# Shaping a nanobody against a Streptomyces NTF2-family protein

A surface that mixes greasy side chains with charges and exposed backbone poses an awkward chemical problem. A binder has to cover the nonpolar parts while replacing the hydrogen bonds that the polar groups made with water. The target here was such a surface, on a nuclear transport factor 2 (NTF2) family protein from Streptomyces, and the binder was a nanobody.

Target sequence: MTLDFSSVIDLPPMTVPLDEYVQVLGQAFAPFSATHHTITGHVIEIDGDRATLHAHVRAEHWVPTERAGGGPDRWLVIGFYDNEAIRTPQGWRLSSVKLTATHQENAHLPGPAPVT

Starting nanobody: QVQLVESGGGLVQAGGSLRLSCAASGYTDDSYNFGWFRQAPGKEREGVAAMLSIGGAILYADSVKGRFTISRDKGKNTVYLQMDSLKPEDTATYYCAASLRTKDGTFKSQWGQGTQVTVSS

Nothing was measured: the complexes were computed, and effects on binding were estimated from their modelled interfaces. Residues are numbered sequentially along each chain, not by an antibody scheme. Each trial changed the best design so far, called the template, and was compared with it.

At the start, the binder's CDR2 loop lay against the target helix bearing V24 and A28. CDR3 reached target I9, D10, L11 and H108, while framework residues F37 and W111 rested on target P12.

## Trial 1: I54V, A57F and R101M

In CDR2, I54 packed against target A28, F32, W75 and P110, and A57 grazed target V24, Q27 and A28. In CDR3, R101 lay on target H108 and hydrogen-bonded to its backbone.

The three changes were expected to reduce affinity, so the template stayed. F57 packed on the helix, but V54 lost target F32 and W75. M101 touched target A107 and H108 without the hydrogen bond. Either loss may have outweighed the added packing.

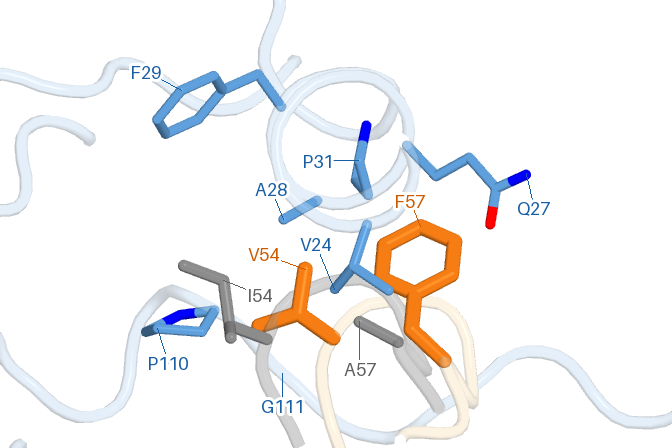
I54V and A57F near target V24, Q27, A28 and P110, with old side chains gray, new ones orange and target residues blue. Only one of the repeated predictions is pictured each time, with dashes for its possible hydrogen bonds; the text follows the consensus of the predictions, so the two can differ.

## Trial 2: A97I, S99F and R101Y

All three changes fell in CDR3. A97 brushed target L11, S99 packed on L11 and hydrogen-bonded to the target's I9 backbone, and R101 bonded to the backbone of target H108.

A large drop in affinity was expected, and the variant was discarded. It had no reliable modelled placement, so its contacts were unknown. Crowding near target I9 and L11 was one possible cause.

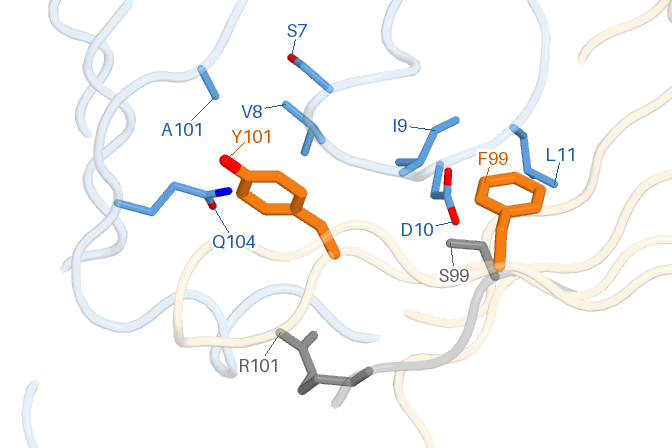
R101Y and S99F, with the variant laid onto the earlier design's pose, near target V8, I9, D10 and L11.

## Trial 3: I54V, G56L and A57Y

Within CDR2, I54 sat against target A28, F32, W75 and P110, G56 had no consistent contact, and A57 skimmed the helix.

This set was expected to reduce affinity and was not kept. Y57 packed on target V24, Q27 and A28 and bonded to the Q27 backbone, while L56 only grazed Q27. V54 gave up its former partners for target P112. As in trial 1, an aromatic ring at 57 apparently could not offset a shorter side chain at 54, though neither change was tested alone.

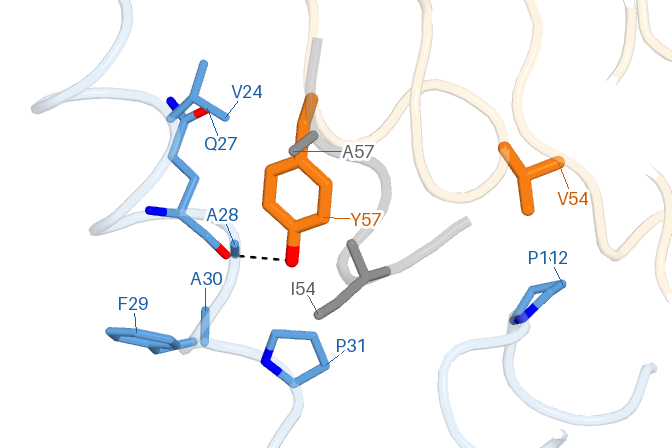
A57Y and I54V beside target V24, Q27, A28 and P112.

## Trial 4: S53D, G55A and F107L

In CDR2, S53 lightly touched target P110 to P112, and G55 lay at the edge of target Q27, A28 and P31. F107 in CDR3 packed on target I9.

Expected affinity was about the same, and the template stood. D53 remained peripheral, A55 settled on target A28 and P31, and L107 covered target V8, I9 and D10. However, binder R101 and S109 lost their bonds to the backbone of target H108 and D10, respectively, so gains and losses may have cancelled.

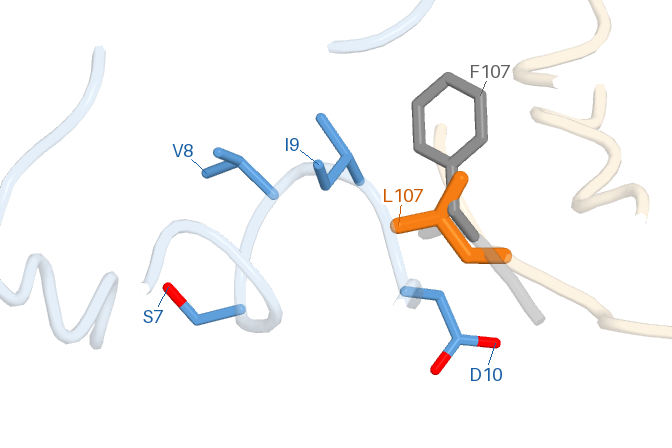
F107L alongside target S7, V8, I9 and D10.

## Trial 5: L100R

L100 in CDR3 had no lasting contact with the target.

The change left expected affinity essentially unaltered and was not adopted. R100 also stayed clear of the target, which probably explained the tolerance. Its neighbour R101 moved from target H108 to V8, W75 and A107 with no net benefit.

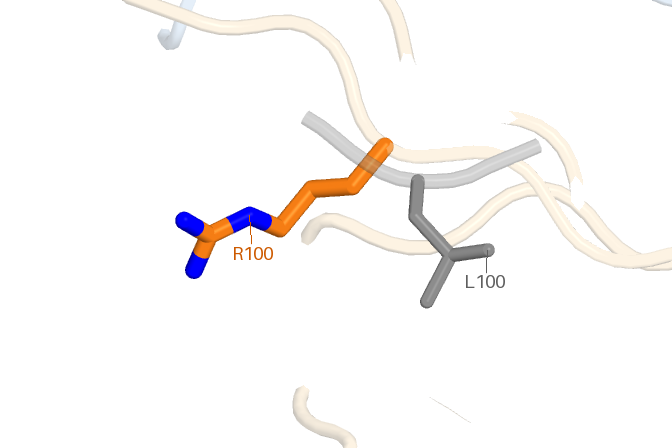
L100R, with no target residue close enough to be drawn.

## Trial 6: S31R, A57G and S109T

S31 in CDR1 grazed target P112, and A57 skimmed the helix. S109 in CDR3 was hydrogen-bonded to both the side chain and the backbone of target D10.

These changes were expected to reduce affinity sharply and were dropped. No dependable binding arrangement emerged. Threonine's extra methyl group might have disturbed the close fit at target D10, but the other changes could equally have been responsible.

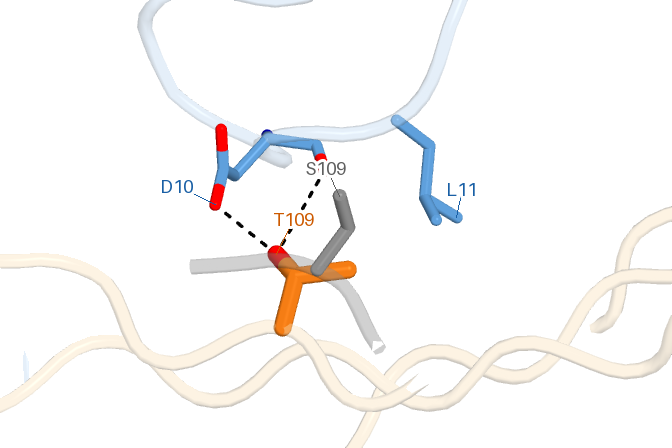
S109T next to target D10 and L11.

## Trial 7: G56P, L100R and D104A

Neither G56 in CDR2 nor L100 and D104 in CDR3 touched the target consistently.

Together the changes were expected to enhance affinity, and this variant became the template. The new side chains did little directly: P56 brushed target Q27, A104 brushed target Q104 and A107, and R100 stayed clear. Yet binder R101, T102 and K103 gained hydrogen bonds to the backbone of target L109, H108 and N106, respectively, while binder S109 lost a bond to target D10.

The benefit probably came through loop shape, since proline restricts a backbone and removing a charge can let a loop settle differently. No single change could be credited.

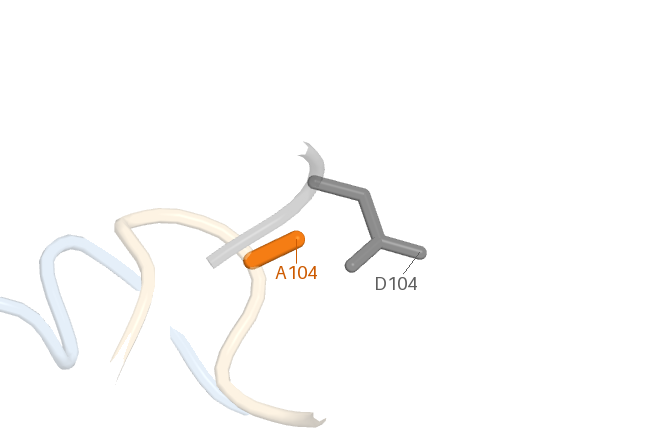
D104A, with no target residue near enough to appear.

## Trial 8: S99G

S99 in CDR3 packed on target L11 and donated a hydrogen bond to the backbone of target I9.

Removing this side chain was expected to enhance affinity, and G99 joined the template. Glycine only skimmed target I9 to L11, but N33 in CDR1 took over both the I9 bond and the L11 packing. Binder A57 also settled onto target A28, although binder D62 and T102 lost backbone bonds to target T15 and H108. The serine had apparently occupied space that N33 could use to better effect.

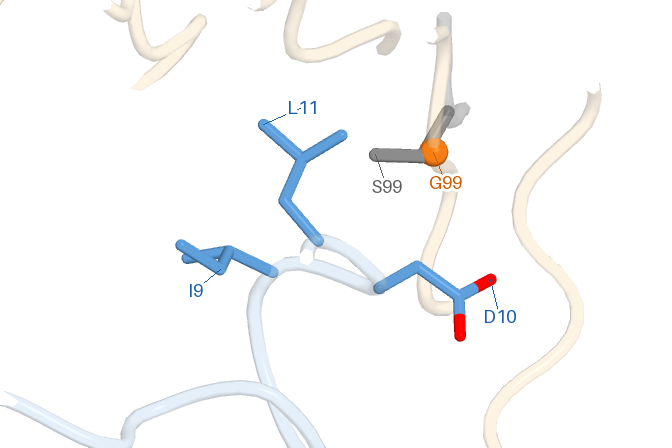
S99G facing target I9, D10 and L11.

## Trial 9: A57Q

A57 in CDR2 now packed against target Q27 and A28.

This change alone was expected to reduce affinity greatly, so alanine stayed. Q57 touched target V24 and A28, but binder I54 lost A28, and the backbone of binder I58 lost its hydrogen bond to target Q27. The longer side chain likely pushed CDR2 off its seat on the helix.

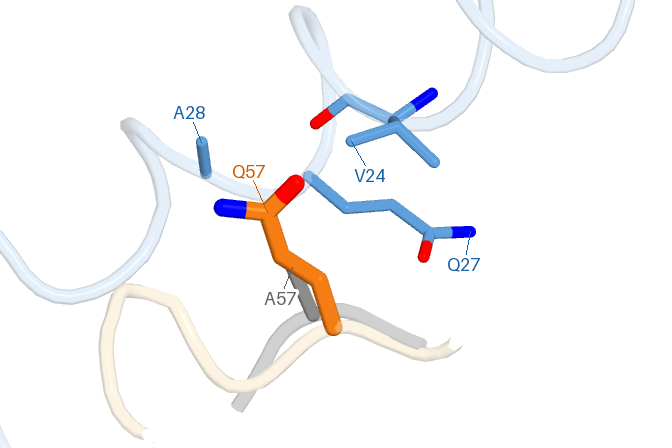
A57Q against target V24, Q27 and A28.

## Trial 10: K108P

K108 in CDR3 hydrogen-bonded to target D10 through its backbone.

No clear shift in affinity was expected, and the template was retained. P108, which has no backbone NH to donate, merely grazed D10. Binder F107 lost its packing on D10, as did binder D30 on target P112. The contacts did not explain why these losses cost so little.

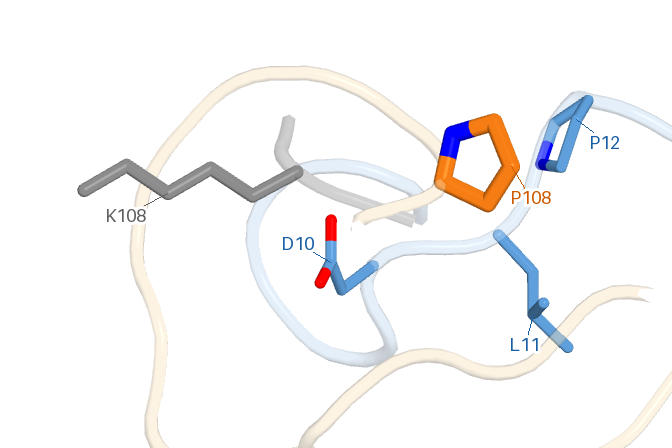
K108P, with the old binder laid onto the new pose, near target D10, L11 and P12.

## Trial 11: R101F

In this template, R101 in CDR3 packed on target V8.

Phenylalanine was expected to reduce affinity and was rejected, even though it reached target V8, I9, W75 and P110. The contacts gave no clear reason. Arginine had bonded to target backbone in earlier models, so losing that ability may have mattered, as it may have with methionine.

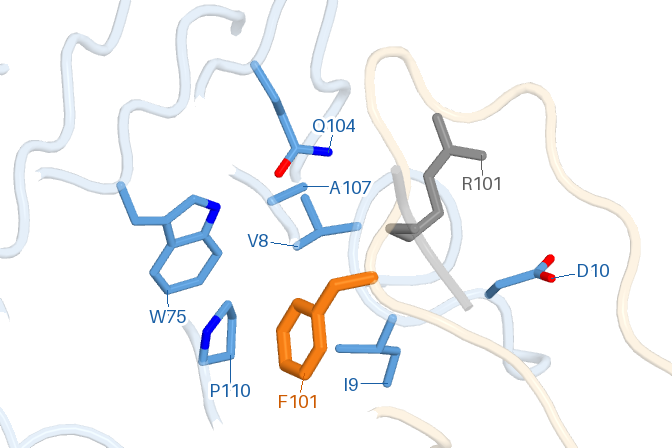
R101F among target V8, I9, W75 and P110.

## Trial 12: P56G, G99S and K108S

P56 in CDR2 brushed target Q27. In CDR3, G99 skimmed target I9 to L11, and the K108 backbone bonded to target D10.

A steep fall in affinity was expected, leaving the template in place. G56 remained marginal, and S108 made no lasting contact. S99 reclaimed target I9 and L11 from binder N33, and binder R100 lost a backbone bond to target D10. Undoing trial 8 probably contributed, perhaps compounded by a looser CDR2.

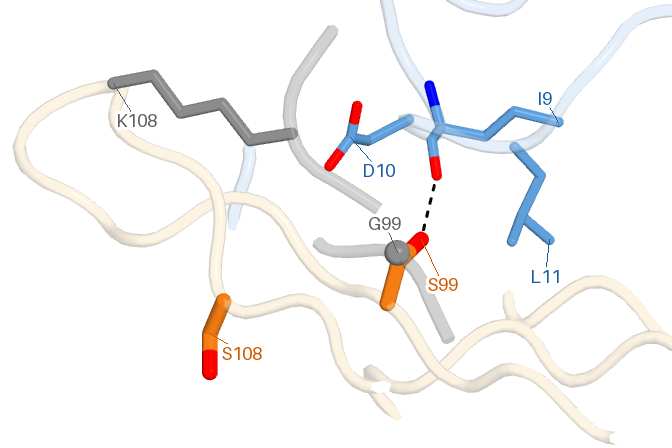
G99S and K108S near target I9, D10 and L11.

## Trial 13: L59F, A97E and T102S

L59 in CDR2 packed on target M14 and V24. In CDR3, A97 grazed target L11, and T102 grazed target A107.

The combination was expected to reduce affinity substantially and was set aside. F59 traded target M14 for L3 and V16, and the S102 backbone bonded to target V8 and Q104. E97 pressed against target L11 and P12, while binder N33 lost target I9 and L11. Placing a carboxylate against nonpolar residues was a plausible cost, though it was not isolated.

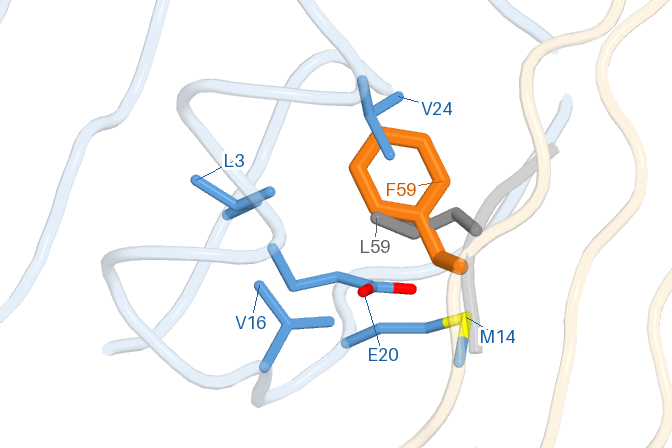
L59F amid target L3, M14, V16, E20 and V24.

## Trial 14: S31N, F107S and K108S

S31 in CDR1 had no regular partner. In CDR3, F107 packed on target S6 and D10 to P12, and the K108 backbone bonded to target D10.

These changes were expected to enhance affinity, and all three entered the template. N31 packed on target H108, although binder D30 lost target P112. Both new serines hydrogen-bonded to target D10, and S108 kept the backbone bond. Small hydroxyl groups seemed to suit this carboxylate, but context mattered, since S108 had found no partner in trial 12.

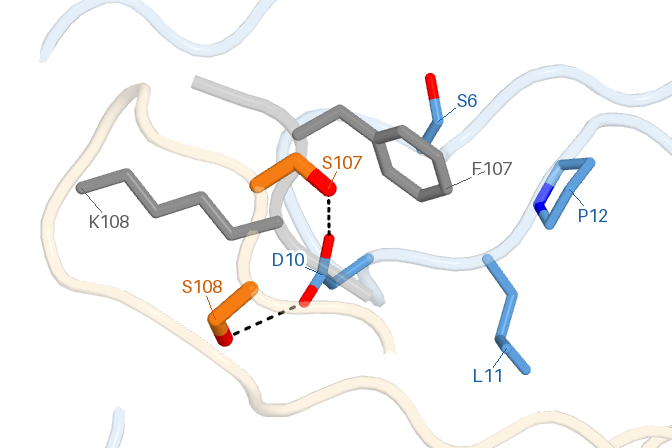
F107S and K108S beside target S6, D10, L11 and P12.

## Trial 15: N31S, G99S and A104D

N31 in CDR1 rested on target H108. In CDR3, G99 skimmed target I9 to L11, and A104 lightly touched the target strand from A101 to Q104.

Restoring the starting residues was expected to reduce affinity, so the template held. S31 lost its contact, and D104 only brushed target Q104. S99 again displaced binder N33 from target I9 and L11, and binder L52 lost I9 too, consistent with a need for room at 99.

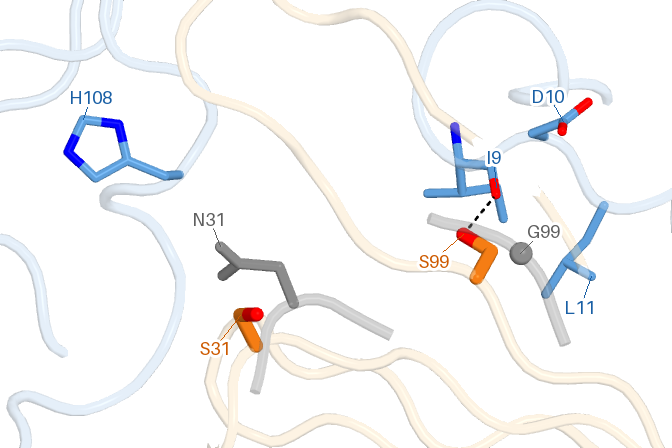
G99S and N31S near target I9, D10, L11 and H108.

## Trial 16: G99S, A104D and S108L

In CDR3, G99 and A104 touched the target only lightly, while S108 bonded to target D10 through both backbone and side chain.

Lower affinity was expected, and the changes were not carried forward. L108 lost the bonds to D10, and D104 just grazed target Q104. With S99 back, binder N33 and L52 lost the same contacts as before. Binder N31 gained a bond to the target's H108 backbone, apparently too little to compensate.

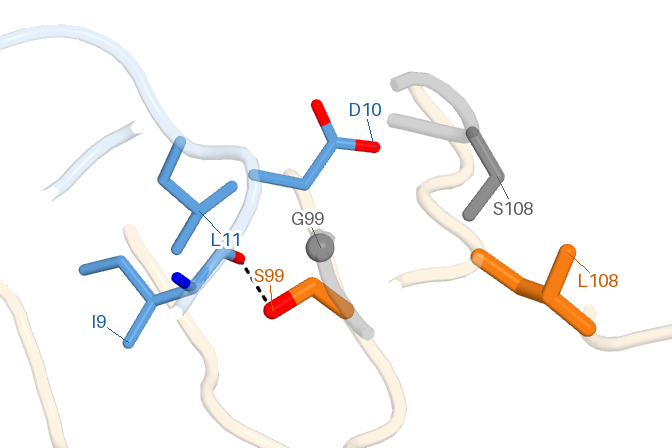
G99S and S108L beside target I9, D10 and L11.

## The best design

The template from trial 14 was best overall, carrying S31N, G56P, S99G, L100R, D104A, F107S and K108S. It was expected to enhance affinity greatly over the starting nanobody, and its interface was modelled with confidence.

Final nanobody: QVQLVESGGGLVQAGGSLRLSCAASGYTDDNYNFGWFRQAPGKEREGVAAMLSIGPAILYADSVKGRFTISRDKGKNTVYLQMDSLKPEDTATYYCAAGRRTKAGTSSSQWGQGTQVTVSS

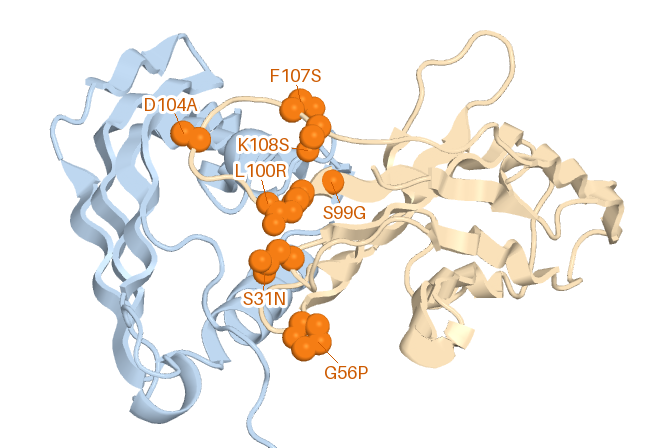
The whole final complex, with the target pale blue, the binder pale orange and side chains that differ from the start shown as orange spheres.

## What this target wants from a binder

Around target I9 to P12, the predictions favored small CDR3 residues. Glycine at binder 99 left room for N33 and L52 to reach target I9, and the framework's F37 and W111 covered target P12. Target D10 was best met by serines at binder 107 to 109, supported by backbone hydrogen bonds.

Along the target helix, the favored binder had aliphatic side chains of moderate size: I54 against target A28, F32 and W75, A57 against Q27 and A28, and L59 against M14 and V24. Binder K65 kept its salt bridge with target E20. Toward the target's C-terminus, binder R101 bonded to the backbone of A107 and L109, and binder N31 rested on H108. Binder P56 and A104 made little contact and may have helped shape the loops.

The predictions argued most directly against glutamine at binder 57, serine at 99 and phenylalanine at 101. Combinations that shortened 54, enlarged 97 or replaced S109 also fared poorly. Added packing was repeatedly a poor guide, and a change was better judged by what it allowed the neighbouring residues to do.